Engineer: A methionine sits on a helix in the middle of this site on a DUF2249 domain-containing protein from Halomicrobium. The binder is a nanobody, numbered sequentially along its chain.

The target: MAATRLDLRDVPPSERHPMIHTAFETLDSGEALEIVNDHEPRPLFYEFQAEVDAFDAESYVCERREEGKYVATLPKQ

The starting nanobody: QVQLQESGGGLVQAGGSLRLSCAASGSIANIESDGWYRQAPGKQRELLASILISGTTAYADSVKDRFTISRDNAKNTVYLQINSLKPEDTAVYYCNSRLKEGPRKYVTYWGQGTQVTVSS

Backbone model:
């Protein structure tokens, strides 16, 4: 699984989703996008599950690495 | 339709810098975001930096302390400043633009790429 890790912690929350959609759309099938966020991005997960057909929601992973650092993996199928 | 043309690549010594440009023309009013990517031979294409029309930027972890994306709205041009270059940065660099063409209707245009070669 090839992944690019995009750090969004300095991005205002209201602007994060457009950046994530843009990055995800350019992936090839079988690749994944990793994002670094300051909290678990549950609204993003539900938005992707509802709107993005290529999103492999069953393989989604979000790990808390430390206080204020969450790494979510969004696989593309 | 939007046409994107990258420029500014070339041969540079390790430790050097380049400024890449991505000039947009055509029906550019609906550009929502722009991005810079690179692809080295035998590797997958890698997102480096993204910029929204608002001016907000984000970077891949691998480059965020060396690369800077910026936009000149008067020239419809997005730049990527690439500093402290290493041989591992050798790749074709591409820009793209994502346009909103309606409710939940988006299209992405790509440039043809500019080669960056970093010698030791």
């Amino acid at each position: 699984m090839a992944a690019t890790r995009l750090d969004l912690r300095d991005v205002p929350p209201s602007e994060r989703h457009p950046m994530i959609h843009t990055a995800f759309e350019t992936l090839d099938s079988g690749e994944a996008l990793e994002i670094v966020n300051d909290h678990e991005p549950r609204p993003l997960f539900y938005e992707f599950q509802a709107e993005v057909d290529a999103f492999d929601a069953e393989s989604y992973v979000c790990e808390r690495r430390e206080e204020g650092k969450y790494v979510a993996t969004l696989p593309k199928q | 339709q939007v046409q994107l043309q990258e420029s500014g690549g070339g041969l540079v010594q390790a430790g050097g810098s380049l400024r890449l440009s991505c000039a947009a023309s055509g029906s550019i009013a609906n550009i929502e975001s722009d991005g810079w990517y690179r692809q080295a031979p035998g590797k997958q294409r890698e997102l480096l930096a993204s910029i929204l029309i608002s001016g907000t930027t984000a970077y891949a972890d691998s480059v965020k302390d060396r690369f800077t994306i910026s936009r000149d709205n008067a020239k419809n041009t997005v730049y990527l400043q690439i500093n402290s270059l290493k041989p591992e940065d050798t790749a074709v660099y591409y820009c793209n633009s994502r346009l909103k063409e309606g409710p939940r209707k988006y299209v992405t245009y790509w440039g043809q790429g500019t080669q960056v070669t970093v010698s030791s």

How do they meet?

Analyst: Every structure and effect on binding here comes from computation, not experiment. The binder's CDR2 covers that methionine, Met19, and reaches the target's Leu6 and Glu15. Binder residues Tyr59 and Asp61 pair backbone to backbone with the target's Asp7 and Arg5, while Arg98 in CDR3 forms a salt bridge with the target's Glu25.

Engineer: The first trial mutates the binder with Thr57Ala/Ala58Met/Tyr59Pro/Arg104Trp. What happens?

Analyst: Predicted binding is much weaker, and no reliable pose emerges. Ala58 had rested against the target's Leu6 and Met19. Proline has no amide hydrogen and restricts the backbone, so it may disturb the pairing of position 59 with the target's Asp7, though any of the mutations could contribute.

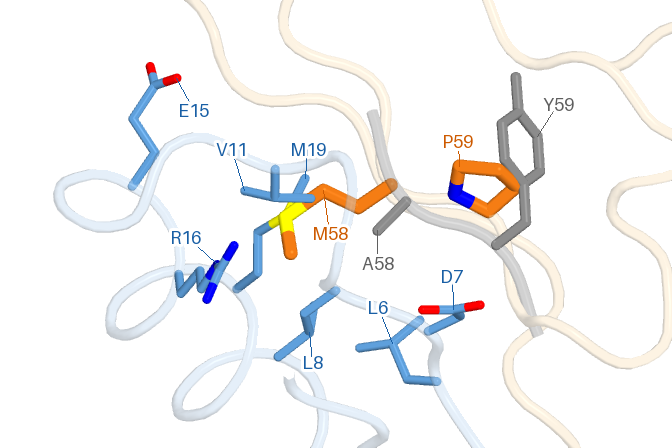
Ala58Met and Tyr59Pro, laid onto the earlier pose near the target's Leu6, Asp7 and Met19, with old side chains gray, new ones orange and target residues blue. In every panel, a dashed line is a polar contact in that particular model; the description keeps to bonds found in a majority of the models.

Engineer: What about Leu52Phe/Ser54Ala in CDR2?

Analyst: The pair is predicted to be strongly deleterious, leaving the placement uncertain. Leu52 lay against the target's Glu15 and Met19, and Ser54 hydrogen-bonded to Glu15. Alanine lacks that hydroxyl, and phenylalanine may be too bulky.

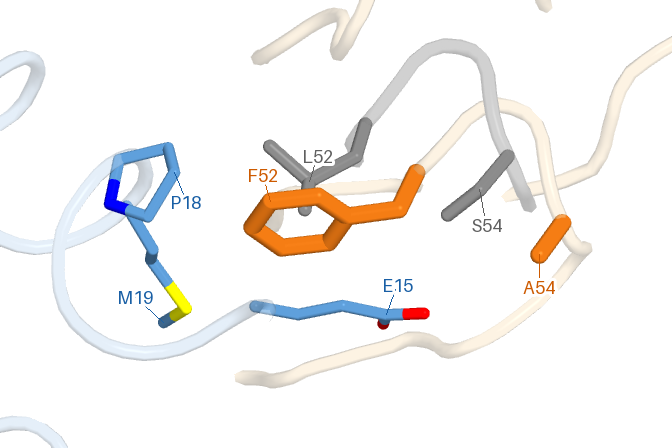
Leu52Phe and Ser54Ala beside the target's Glu15, Pro18 and Met19.

Engineer: And Ser50Met/Thr57Ala?

Analyst: It outperforms the start by a wide margin in silico and becomes the running best. Ser50 only grazed the target's Met19, whereas methionine settles against Met19 and Thr22. Position 57 stays peripheral, and the binder's Ser33 loses its hydrogen bond to the target's Thr22. Added nonpolar contact at 50 is the likely gain, although the mutations are not separated.

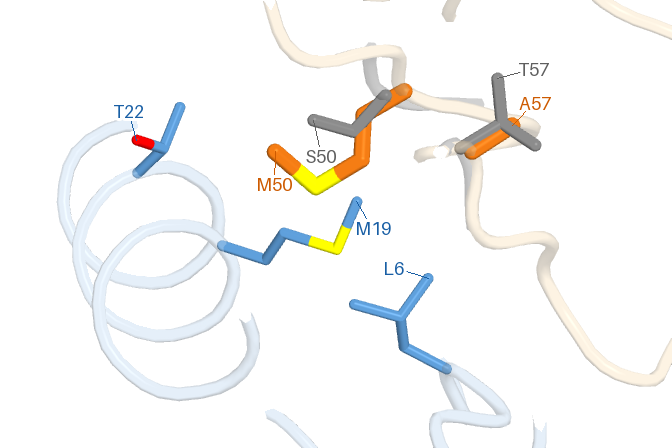
Ser50Met and Thr57Ala with the target's Leu6, Met19 and Thr22.

Engineer: From that design, what does Leu52Glu/Arg98Tyr do?

Analyst: Predicted binding is sharply reduced. Glu52 keeps contact with the target's Met19 but loses Glu15, whose like charge may repel it. Tyr98 lies along the target's Thr22 and Glu25 without arginine's hydrogen bond and salt bridge. The binder's Thr56 also comes off Met19.

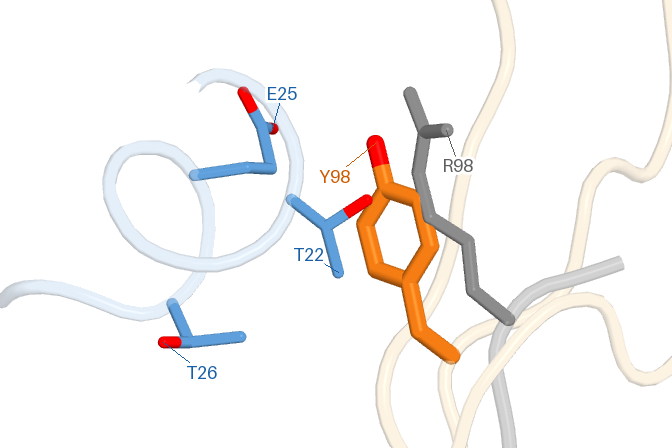
Arg98Tyr beside the target's Thr22, Glu25 and Thr26.

Engineer: How does Leu52Glu/Ser54Arg/Ala58Gly/Tyr59Leu fare?

Analyst: It badly underperforms the running best in silico, with no dependable pose to inspect. Plausibly, glutamate again brings negative charge near the target's Glu15, while glycine removes the methyl group that met its Leu6 and Met19.

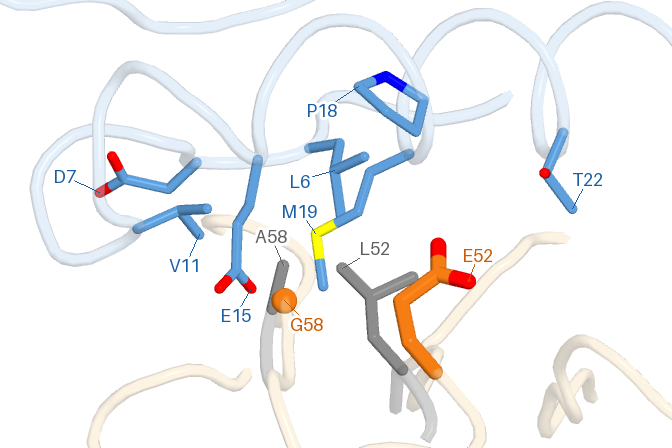
Ala58Gly and Leu52Glu near the target's Leu6, Glu15 and Met19.

Engineer: What comes of Ser33His/Thr56His/Ala58Met/Tyr59Pro?

Analyst: The set is predicted to diminish binding greatly. His33 gains the target's Pro18, Met19 and Thr22, and Met58 spreads over Leu6 through Leu8. However, His56 trades the target's Glu15 and Met19 for Asp10 and Pro12, Ser54 loses its bond to Glu15, and Pro59 loses the backbone bond to Asp7. The added contact apparently cannot make up for those hydrogen bonds.

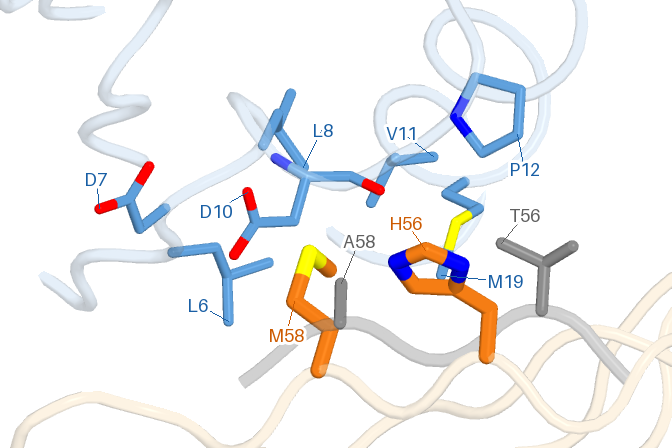
Ala58Met and Thr56His with the target's Leu6, Asp10, Pro12 and Met19.

Engineer: What is the effect of Thr56Ile/Arg98Ile?

Analyst: It is predicted to be about neutral, so the running best stands. Ile56 touches the target's Val11, Pro12 and Glu15, but neither it nor Ser54 hydrogen-bonds to Glu15. Ile98 gives up the salt bridge and lies against the target's Thr22 and Thr26, while Ser33 regains its bond to Thr22. New contacts may offset the lost ones, and the salt bridge looks dispensable.

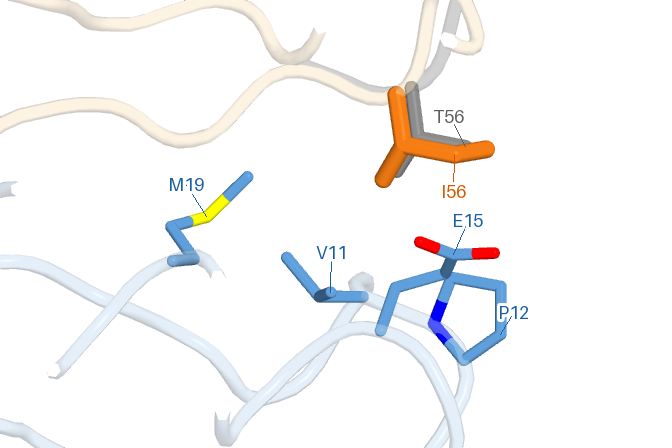
Thr56Ile beside the target's Val11, Pro12, Glu15 and Met19.

Engineer: And Ala29Phe/Met50Ser/Thr56Ser/Arg98Asp?

Analyst: Predicted binding is far weaker, and the complex cannot be placed with confidence. Ala29 had no lasting contact. The serines strip away nonpolar atoms that met the target's Met19, and Asp98 would set a negative charge near its Glu25, either of which could hurt.

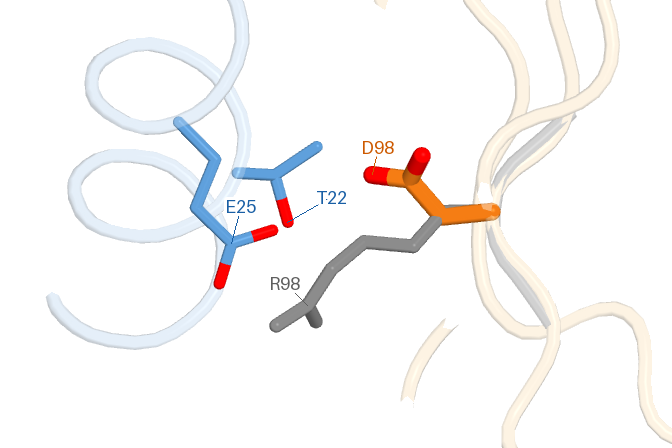
Arg98Asp, laid onto the earlier pose, near the target's Thr22 and Glu25.

Engineer: What about Ser33Arg/Leu52Lys/Tyr59Trp/Arg98Gly?

Analyst: This is predicted to be highly deleterious, with no trustworthy pose. Lysine replaces a leucine that covered the target's Met19, and arginine adds bulk and charge near its Thr22. Both may suit that surface poorly, but the result cannot be pinned on one mutation.

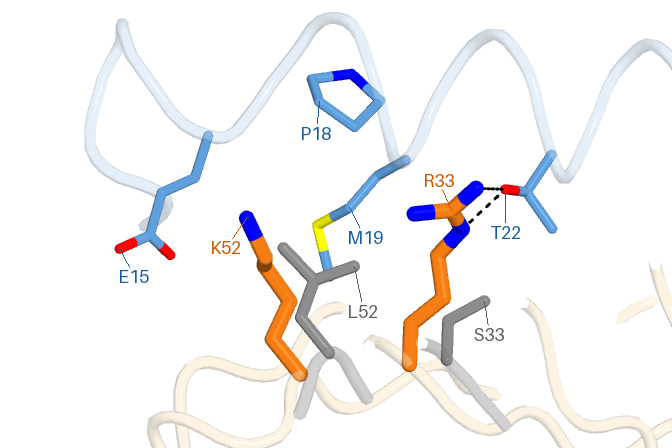
Leu52Lys and Ser33Arg near the target's Glu15, Pro18, Met19 and Thr22.

Engineer: How does Ser33Asp/Thr56Asn compare?

Analyst: Predicted binding is reduced. Asp33 hydrogen-bonds to the target's Thr22, which serine only brushed. Asn56 keeps the bond to the target's Glu15 and exchanges Val11 and Met19 for Pro12. These contacts do not clearly explain the drop, though partly burying aspartate's charge could be costly.

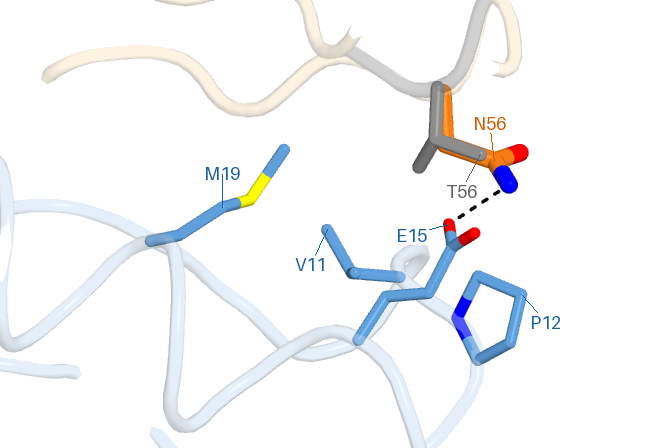
Thr56Asn with the target's Val11, Pro12, Glu15 and Met19.

Engineer: What happens with Ser33Asn/Met50Asp/Tyr59Lys/Arg98Leu?

Analyst: It underperforms severely in silico and finds no convincing pose. My main suspect is Asp50, which would put a carboxylate where methionine met the target's Met19 and Thr22, with no opposite charge on either to compensate.

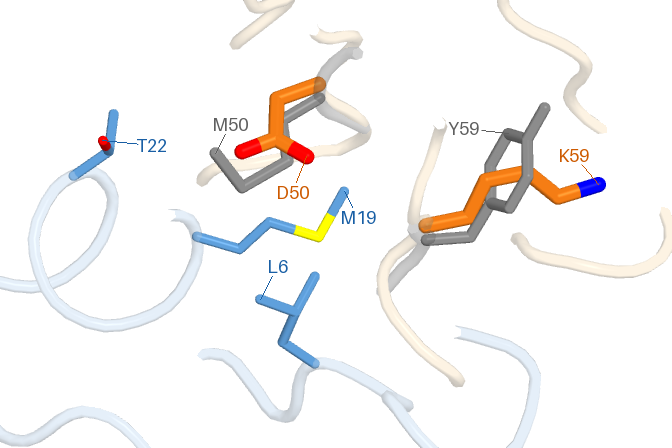
Met50Asp and Tyr59Lys, laid onto the earlier pose, near the target's Leu6, Met19 and Thr22.

Engineer: And with Ser33Arg/Ser54Lys/Tyr59Gly/Arg98Lys?

Analyst: Predicted binding is greatly reduced. Arg33 hydrogen-bonds to the target's Thr22 and Pro18 backbone, Gly59 keeps the backbone bond to Asp7, and Lys98 keeps the salt bridge to Glu25 but leaves Thr22. Lys54 loses serine's bond to the target's Glu15 despite its opposite charge, and Thr56 leaves Met19. A loosened CDR2 may be responsible, with glycine's flexibility adding to it.

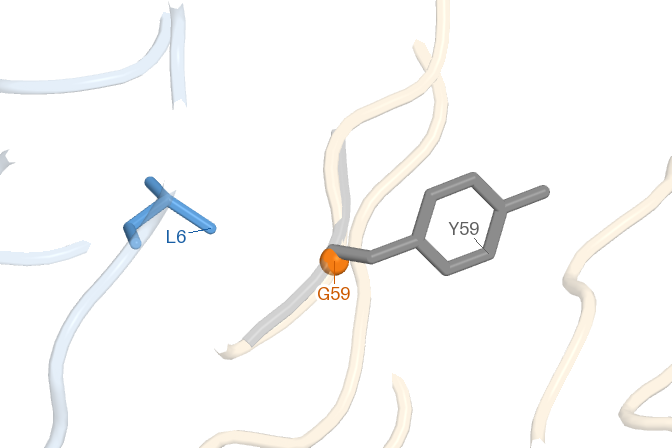
Tyr59Gly beside the target's Leu6.

Engineer: What does Met50Ile/Thr56Asn/Arg98Gly/Thr108Val do?

Analyst: It is predicted to boost binding and becomes the running best. Ile50 holds the target's Met19 and reaches Ala23 instead of Thr22, and Asn56 touches Pro12 while bonding to Glu15. Gly98 surrenders the salt bridge, but Val108 meets the target's Glu25 and Thr26, where threonine had no steady contact.

Elsewhere, the binder's Tyr106 and Arg104 gain the target's His21 and Glu51, Ser33 bonds to Thr22 again, and Tyr37 loses its bond to Thr26. Removing arginine may let CDR3 settle closer, but the credit belongs to the whole set.

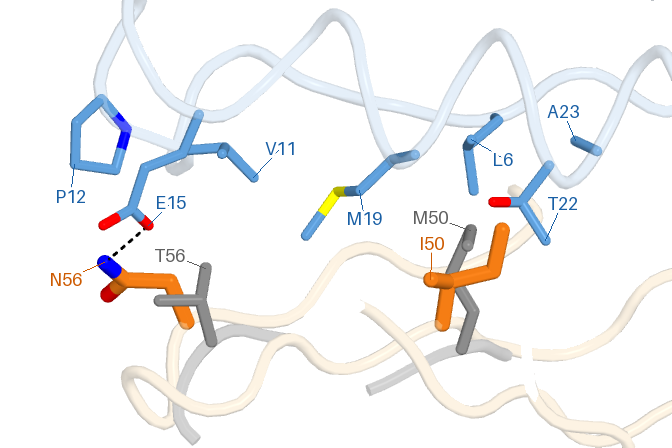
Thr56Asn and Met50Ile with the target's Pro12, Glu15, Met19 and Ala23.

Engineer: Starting from there, what about Ser33Ile/Ile50Ser?

Analyst: The pair is predicted to be very deleterious. The pose shifts, and neither new residue keeps a stable contact. Ser33's bond to the target's Thr22 and Ile50's hold on Met19 and Ala23 are gone, and Asn56 no longer rests against Glu15. Together, those two positions probably help seat the binder on the helix.

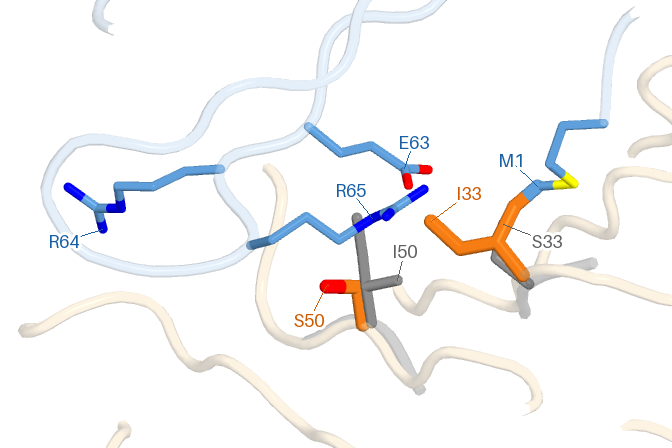
Ile50Ser and Ser33Ile, with the old binder laid onto the new pose, and the target's Met1, Glu63, Arg64 and Arg65.

Engineer: How about Ile50Ser/Asn56Ser/Gly98Arg/Val108Thr?

Analyst: Predicted binding is much weaker. Arg98 restores the salt bridge to the target's Glu25, but Ser50 and Thr108 merely skim Met19 and Glu25, respectively. Ser56 retains only its bond to the target's Glu15, and Tyr106 leaves His21. The charge pair seems a poor substitute for the lost packing.

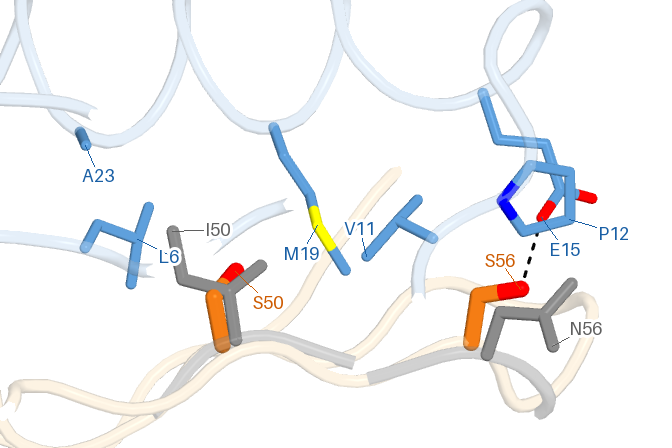
Asn56Ser and Ile50Ser near the target's Pro12, Glu15, Met19 and Ala23.

Engineer: And Asn56Ser/Lys100Arg?

Analyst: It underperforms the running best in silico. Unlike lysine, Arg100 engages the target, hydrogen-bonding to His21 and forming a salt bridge with Glu51, and Arg104 gains one with the target's Asp53. Ser56 still bonds to the target's Glu15 but no longer sits snugly against it or Pro12. That loss may matter more than exposed salt bridges, though the contacts do not settle it.

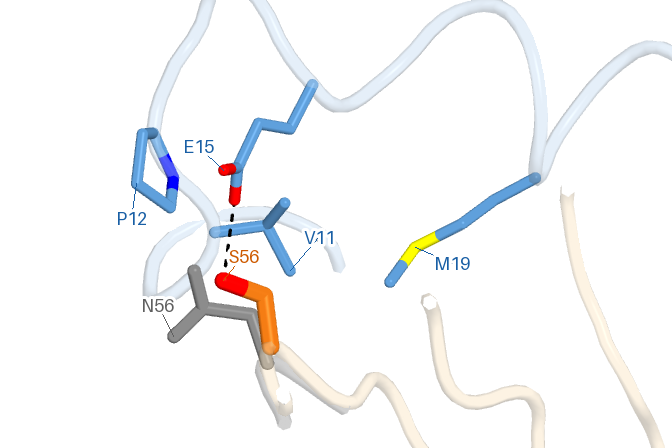
Asn56Ser beside the target's Val11, Pro12, Glu15 and Met19.

Engineer: What of Ser54Asp/Ala58Trp/Tyr59Leu/Tyr106Ser?

Analyst: These mutations are predicted to diminish binding heavily, and no pose is credible. Aspartate would face the target's acidic Glu15, tryptophan may crowd its Leu6 and Met19, and serine removes the ring that met its His21.

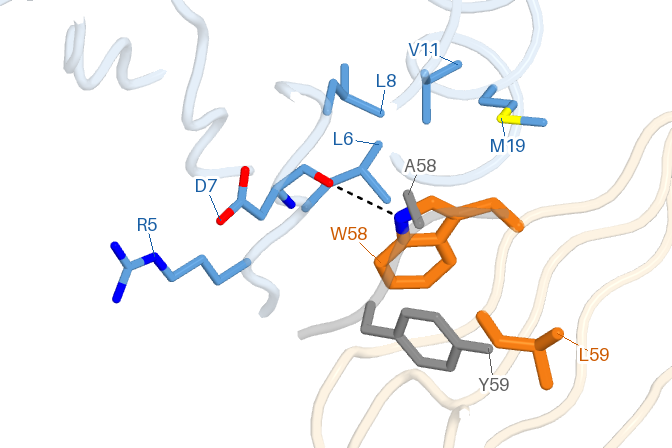
Ala58Trp and Tyr59Leu near the target's Leu6, Asp7 and Met19.

Engineer: Which design is best overall?

Analyst: The one carrying Ser50Ile/Thr56Asn/Thr57Ala/Arg98Gly/Thr108Val. Its predicted binding is far stronger than the start's, and its interface is confidently modelled.

Its sequence: QVQLQESGGGLVQAGGSLRLSCAASGSIANIESDGWYRQAPGKQRELLAIILISGNAAYADSVKDRFTISRDNAKNTVYLQINSLKPEDTAVYYCNSGLKEGPRKYVVYWGQGTQVTVSS

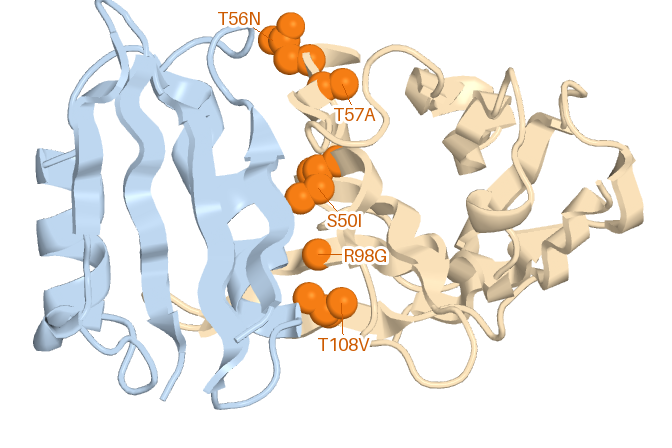
The whole final complex, with the target pale blue, the binder pale orange and side chains that differ from the start as orange spheres.

Engineer: So what does this target want from a binder?

Analyst: The predictions favor nonpolar cover for the target's Met19 and nearby Leu6 and Ala23, with isoleucine or methionine at binder position 50, leucine at 52 and a small alanine at 58. Around that core, they favor neutral hydrogen bonders: Ser33 for the target's Thr22, and Ser54 with asparagine or threonine at 56 for its Glu15. The binder's Tyr59 and Asp61 keep their backbone pairing with the target's Asp7 and Arg5. In CDR3, the favored combination is Gly98 with Val108 against the target's Glu25 and Thr26, and Tyr106 against its His21.

They disfavor serine or aspartate at 50, acids facing the target's Glu15, bulk at 58, replacing Tyr59, and giving up close packing for salt bridges. Every trial combines mutations, so each preference for a single position remains an inference.